Engineer: An arginine on a target loop meets a tyrosine, an aspartate and a tryptophan from our 72-residue minibinder. The target is a catalytic lytic transglycosylase from Pseudomonadota.

Target sequence: MENWVDDLNGRGAKYKPLLEAAEKRYGIPSGMLARLAWQESRFREDIVSGRTVSSAGAMGIMQIMTRWHPGVDPLNPAEAIDYAGQFLVRLYKKFGTWELALKAYNWGEGNLAKWLRGEKPEPLETRLYSAQILGDLGMA

Starting binder: MITLDDAYRGMRYIFGADDMKEEEVQEKVKELSPEEVRELVKLGLERAKRWGEIPDFTEEDVERFYREVMSR

Backbone model:
């Protein structure tokens, strides 16, 4: 049973048009940005609104860190979703596959690049992150 | 203060299947090395803390829950 679809159609329903628009705008596989938003926030209002913030400073529906992305308001869902879409496509263009783009979103471009050069091991979280998203979308 | 149930809830978050039954979690755990299971427990607790569901935890908590997970 896919919890993420139920959540998207439930408390995530108000964000669905924004997610679909960004997917179409940036050529992201249908459902991928929505699944990513679910991965990061579960569409929970306390996370989306910023009432609950990670100790590392990631905020909002897409869990954007303003230290690395200072030009976006992470607590504005329309801004955050569009920015995350742009960023994911930029990662796709840099690394060549959606799998690598998702790994980079989770782990960071620098760390992914080091792993691709054989300079450090891939963390368990990053391995599971990309596999679960692609699996749920039927792309694994 | 934090419980084994908190650890399993956290591991479900990391697996991306929040309503996964405990026995299904255990089946996925069998696919991991002991070191990966320890990391999974830690990641799960970090995620539950990140999402405001548990207070801070210690490396002793991680080790305790890791041993309980491996014993099942």
């Amino acid at each position: 049973m896919e919890n993420w679809v139920d959540d998207l159609n439930g408390r995530g329903a108000k964000y669905k048009p924004l997610l679909e628009a960004a997917e179409k705008r940036y050529g992201i596989p249908s459902g991928m940005l929505a699944r990513l938003a679910w991965q990061e926030s579960r569409f929970r209002e306390d996370i989306v609104s910023g009432r609950t913030v990670s100790s590392a400073g990631a905020m909002g529906i897409m869990q954007i860190m303003t230290r690395w992305h200072p030009g976006v308001d992470p607590l504005n869902p329309a801004e955050a979703i569009d920015y995350a879409g742009q960023f994911l496509v930029r990662l796709y263009k840099k690394f060549g596959t959606w799998e690598l783009a998702l790994k980079a979103y989770n782990w960071g471009e620098g760390n992914l690049a080091k792993w691709l050069r054989g300079e450090k091991p891939e963390p368990l979280e990053t391995r599971l992150y990309s596999a679960q998203i692609l699996g749920d979308l039927g792309m694994a | 203060m934090i419980t084994l149930d908190d650890a399993y809830r956290g591991m479900r978050y990391i697996f991306g299947a929040d309503d996964m039954k405990e026995e299904e979690v255990q089946e996925k755990v069998k696919e991991l090395s002991p070191e990966e299971v320890r990391e999974l427990v830690k990641l799960g607790l970090e995620r539950a803390k990140r999402w405001g569901e548990i207070p801070d935890f210690t490396e002793e908590d991680v080790e305790r829950f890791y041993r309980e997970v491996m014993s099942r």

Analyst: Every structure and outcome here comes from computation, not measurement. Each step alters the template, meaning the best binder so far.

Engineer: Arg50 rests against target Ser54. Trp51 lies against target Arg42 and Ile47, with a backbone hydrogen bond to Arg44. What follows from changing arginine 50 to asparagine and tryptophan 51 to lysine?

Analyst: Predicted affinity falls sharply, and no reliable pose emerges. Replacing a large ring with a positive charge near arginines may hurt, but neither change is isolated.

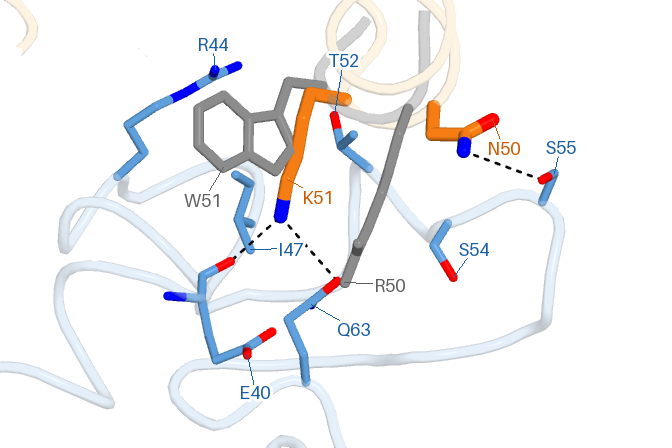
Tryptophan 51 to lysine and arginine 50 to asparagine, old side chains gray and new orange, with target residues including Arg44, Ile47 and Ser54 in blue. Only one of the repeated predictions is pictured each time, with dashes for its possible hydrogen bonds; only those that persist from model to model count as bonds in the text.

Engineer: Loop residue Asp19 grazes target Asn3. If we change aspartate 19 to asparagine, which way does binding move?

Analyst: Probably nowhere; the prediction stays flat and the template stands. Asparagine also just brushes Asn3, suggesting this charge matters little.

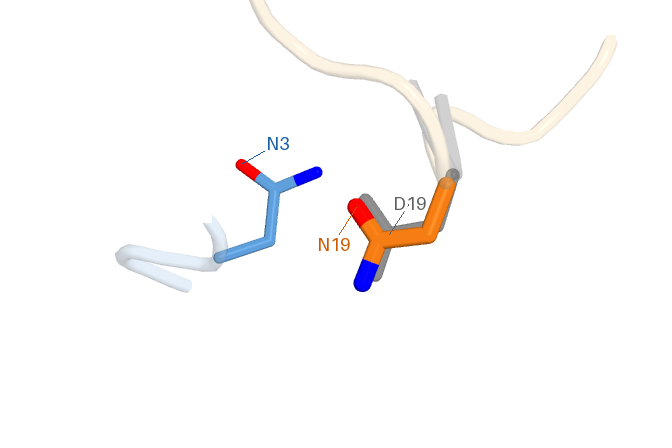
Aspartate 19 to asparagine, with target Asn3.

Engineer: Arg47 in helix 3 forms a salt bridge with target Glu125, as loop residue Glu53 does with target Arg44. Is the binder stronger or weaker with arginine 47 to glutamate and glutamate 53 to lysine?

Analyst: Far weaker in the prediction, with no dependable placement. Both reversals presumably turn attraction into repulsion.

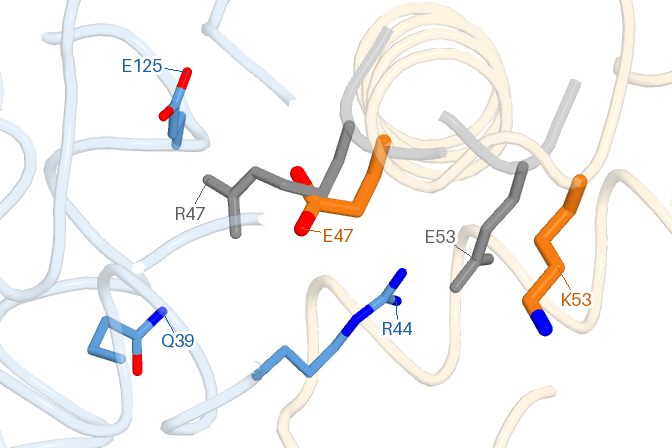
Arginine 47 to glutamate and glutamate 53 to lysine, with target Arg44 and Glu125.

Engineer: Loop residue Asp18 sits against target Trp38 and Arg42, pairing with the latter's charge. Should we expect improvement from aspartate 18 to serine?

Analyst: No, expect a steep decline. The pose becomes uncertain, probably because short, neutral serine cannot replace the salt bridge.

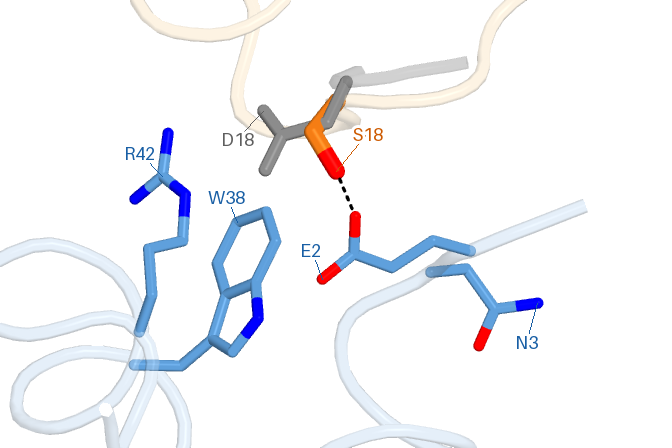
Aspartate 18 to serine, with target Trp38 and Arg42.

Engineer: Does arginine 50 to threonine, where helix 3 meets target Ser54, weaken or strengthen binding?

Analyst: It greatly weakens predicted binding. Threonine still touches Ser54, so the contacts don't explain the loss.

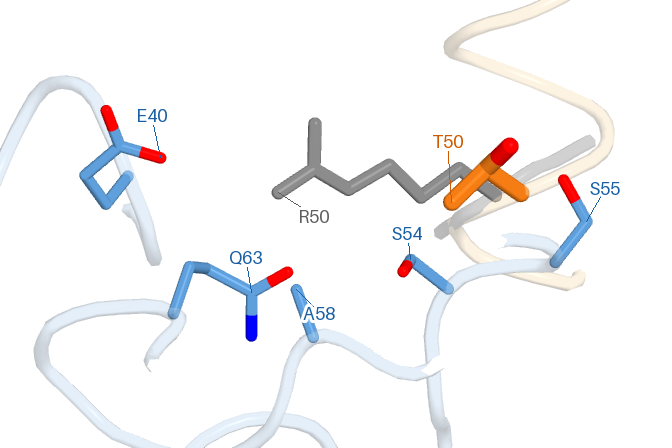
Arginine 50 to threonine, with target Glu40, Ser54 and Ser55.

Engineer: Leu43 in helix 3 leans on target Leu124 and Glu125, and Arg50 on target Ser54. Describe the effect of leucine 43 to arginine with arginine 50 to tyrosine.

Analyst: Predicted affinity drops heavily, leaving no trustworthy pose. A charge beside target Leu124 or a bulky ring near Ser54 could be responsible.

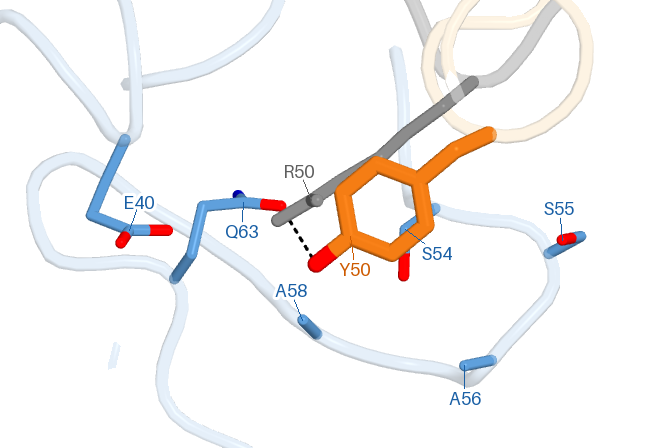
Arginine 50 to tyrosine, with target Ser54 and Ser55.

Engineer: Loop residue Leu32 skims target Leu124 and Arg127, while Asp61 in helix 4 has no lasting contact. Where would leucine 32 to phenylalanine and aspartate 61 to glutamate take binding?

Analyst: Upward, the prediction says, and this becomes the template. Phe32 settles against target Leu124 and Leu128, binder Leu40 also meets Leu124, and Glu61 remains unengaged. Fuller hydrophobic packing is the likely reason, though the changes aren't tested separately.

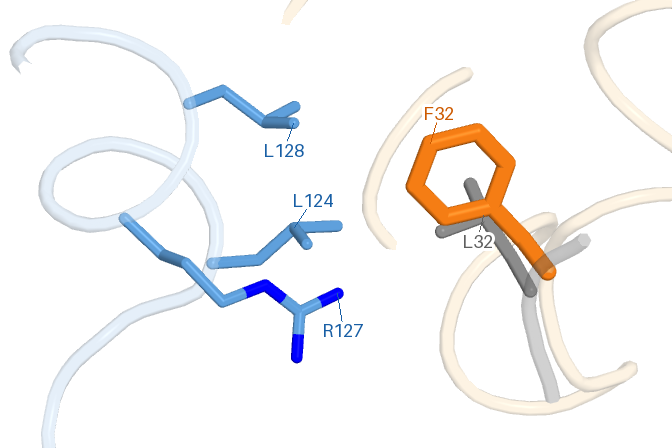
Leucine 32 to phenylalanine, with target Leu124, Arg127 and Leu128.

Engineer: Asp19 grazes target Asn3; Glu36 in helix 3 touches target Leu124 and bridges to Arg127. Stronger or weaker with aspartate 19 to tyrosine and glutamate 36 to leucine?

Analyst: Weaker, as modelled. Tyr19 lies against target Asn3 and hydrogen-bonds to Asp7. Leu36 keeps target Leu124 but loses the salt bridge, and binder Phe32 slips off target Leu128. Those losses seem to outweigh the gains.

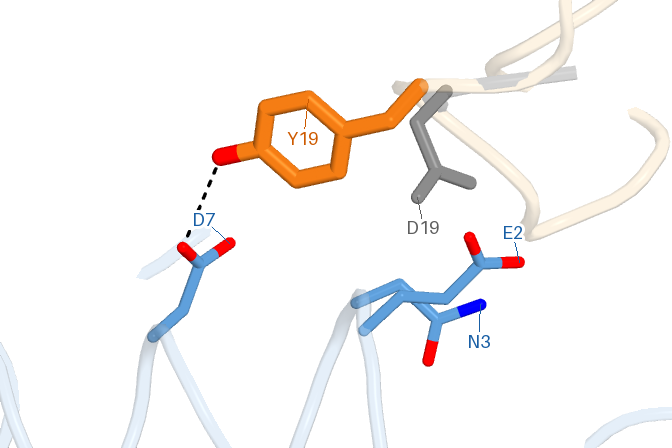
Aspartate 19 to tyrosine, with target Asn3 and Asp7.

Engineer: Phe15 in helix 1 makes a backbone hydrogen bond to target Gln132, and Asp19 still brushes target Asn3. Would phenylalanine 15 to leucine with aspartate 19 to asparagine help?

Analyst: Yes, improvement is expected, and both enter the template. Leu15 keeps the backbone bond, Asn19 has no persistent contact, and binder Leu40 leaves target Leu124. The earlier flat result for Asn19 points tentatively to Leu15, but the contacts offer no explanation.

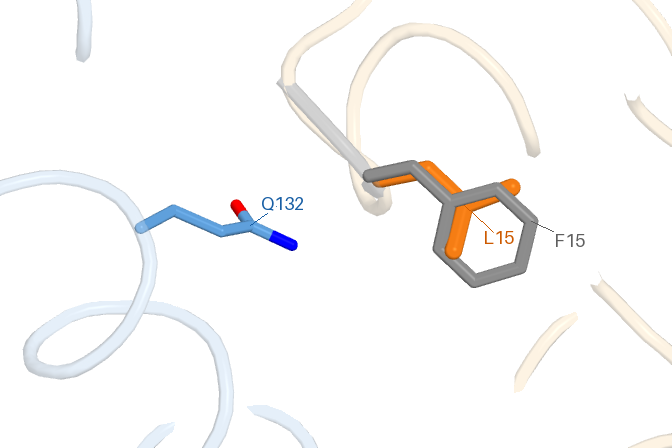
Phenylalanine 15 to leucine, with target Gln132.

Engineer: Asn19 is unengaged, while Trp51 now hydrogen-bonds to target Glu40's backbone besides meeting Arg42, Arg44 and Ile47. Do asparagine 19 to aspartate and tryptophan 51 to phenylalanine weaken or strengthen binding?

Analyst: They weaken predicted binding. Asp19 touches and hydrogen-bonds to target Asn3. Phe51 keeps the other contacts but, lacking tryptophan's ring NH, loses the Glu40 bond, a plausible cause.

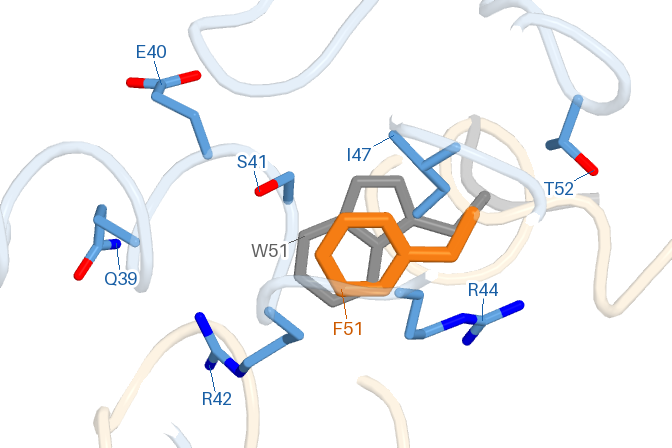
Tryptophan 51 to phenylalanine, with target Glu40, Arg42, Arg44 and Ile47.

Engineer: Asp18 holds target Trp38 and Arg42, though near the like charge of target Asp7. Loop residue Gly52 scarcely reaches target Thr52. What do aspartate 18 to histidine and glycine 52 to serine do?

Analyst: Predicted affinity plunges, without a convincing pose. Losing the salt bridge fits the earlier Ser18 result, although replacing flexible glycine could also strain the loop.

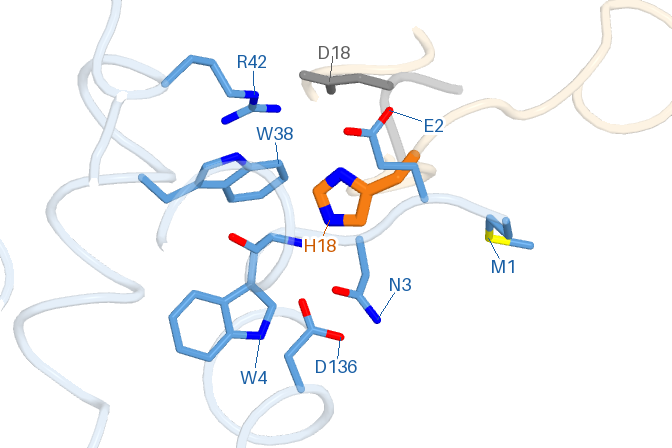
Aspartate 18 to histidine, overlaid on the earlier design's pose, with target Trp38 and Arg42.

Engineer: Phe32 covers target Leu124 and Leu128. Which way would binding go with phenylalanine 32 to glutamate?

Analyst: Far downward, by prediction. Glu32 gains a salt bridge to target Arg127, and binder Arg47 no longer sits near target Arg42's like charge, but the ring's leucine contacts vanish. This patch apparently needs hydrophobic cover more than another charge pair.

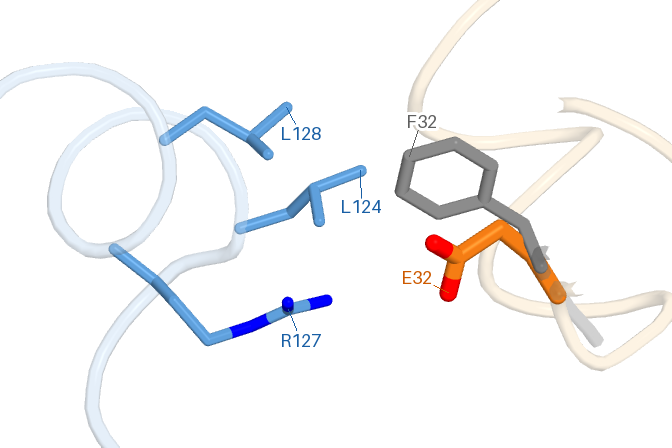
Phenylalanine 32 to glutamate, with target Leu124, Arg127 and Leu128.

Engineer: Glu39 in helix 3 touches target Leu124; Arg47 pairs with target Glu125 while near Arg42. Is a variant with glutamate 39 to arginine and arginine 47 to phenylalanine stronger or weaker?

Analyst: Much weaker, as computed, and its placement is unclear. Phenylalanine cannot pair with Glu125, and Arg39 might repel target Arg127; either could contribute.

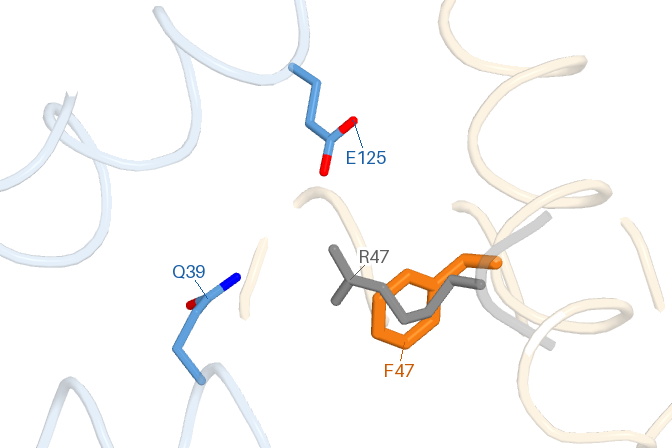
Arginine 47 to phenylalanine, with target Gln39 and Glu125.

Engineer: In this template, Arg50 touches target Ser54 and forms a salt bridge with Glu40. Should arginine 50 to aspartate improve the binder?

Analyst: Yes, expect improvement, and the template takes it. Asp50 gives up the bridge but keeps Ser54 and hydrogen-bonds to target Ser55's backbone and side chain. Binder Arg47 also clears target Arg42. A short carboxylate probably suits these hydrogen-bond donors in a way threonine doesn't.

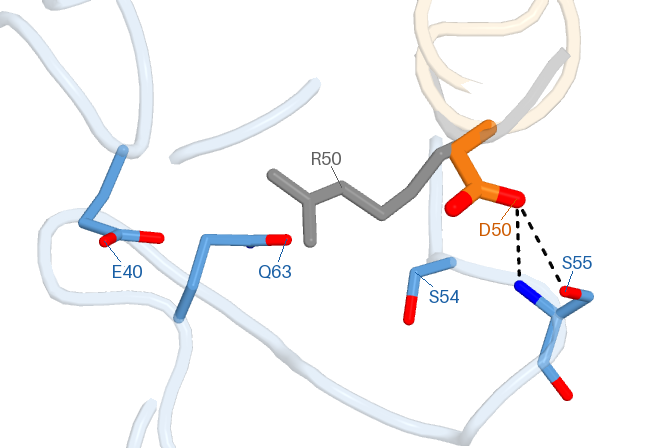
Arginine 50 to aspartate, with target Glu40, Ser54 and Ser55.

Engineer: Tyr13 in helix 1 bonds through its backbone to target Arg42, which Asp18 engages along with target Trp38. Describe the result of tyrosine 13 to aspartate with aspartate 18 to valine.

Analyst: Predicted affinity falls steeply. Asp13 keeps the backbone bond and bridges to Arg42, while Val18 and Asn19 meet target Glu2 and Met1, respectively. Binder Glu36 loses target Leu124, and binder Arg47 again approaches Arg42. Relocating the acid apparently cannot replace Asp18's combination of charge and packing.

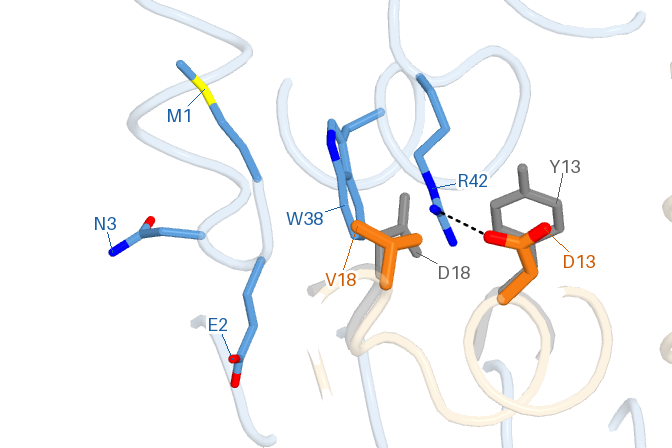
Aspartate 18 to valine and tyrosine 13 to aspartate, with target Glu2, Trp38 and Arg42.

Engineer: Glu36 engages target Leu124 and Arg127, and Asp50 target Ser54 and Ser55. Do glutamate 36 to leucine and aspartate 50 to lysine weaken or strengthen binding?

Analyst: They severely weaken predicted binding, and no credible pose remains. Removing both acids likely sacrifices the Arg127 bridge and the Ser55 hydrogen bonds.

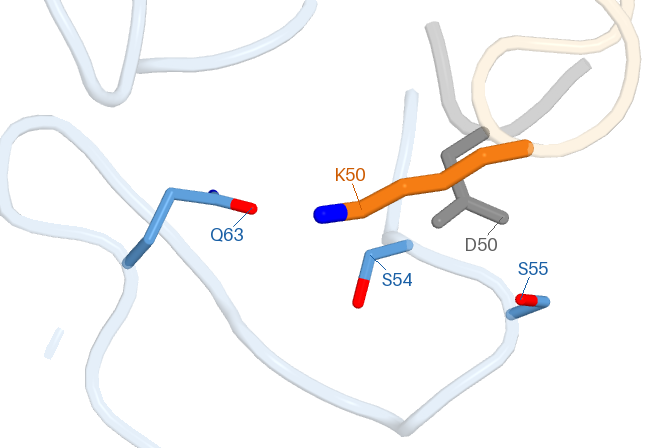
Aspartate 50 to lysine, with target Ser54 and Ser55.

Engineer: Which design comes out best overall?

Analyst: The template carrying Leu15, Asn19, Phe32, Asp50 and Glu61. It is predicted to bind far better than the start, with a confidently modelled interface.

Final binder: MITLDDAYRGMRYILGADNMKEEEVQEKVKEFSPEEVRELVKLGLERAKDWGEIPDFTEEEVERFYREVMSR

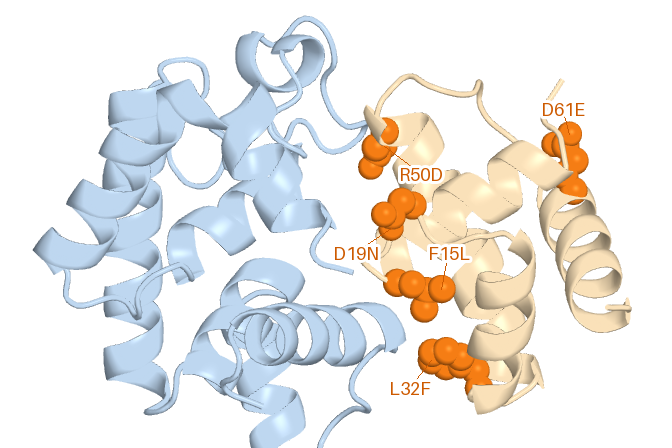
The final complex, target pale blue and binder pale orange, with side chains that differ from the start as orange spheres.

Engineer: So what does this target want from a binder?

Analyst: The predictions favor aspartate at 18 against target Trp38 and Arg42, a hydrophobic ring at 32 over target Leu124 and Leu128, and aspartate at 50 beside target Ser54 and Ser55. Single changes support each of these.

Paired changes suggest, less firmly, keeping tryptophan at 51, leucine at 43, acids at 36 and 53 facing target Arg127 and Arg44, and arginine at 47 facing target Glu125. Binder positions 13 to 15 supply backbone hydrogen bonds to target Arg42 and Gln132.

The predictions disfavor removing the acid at 18, glutamate at 32, threonine at 50, and reversing the charges at 47 and 53 together. A new salt bridge appears a poor trade when it costs established packing.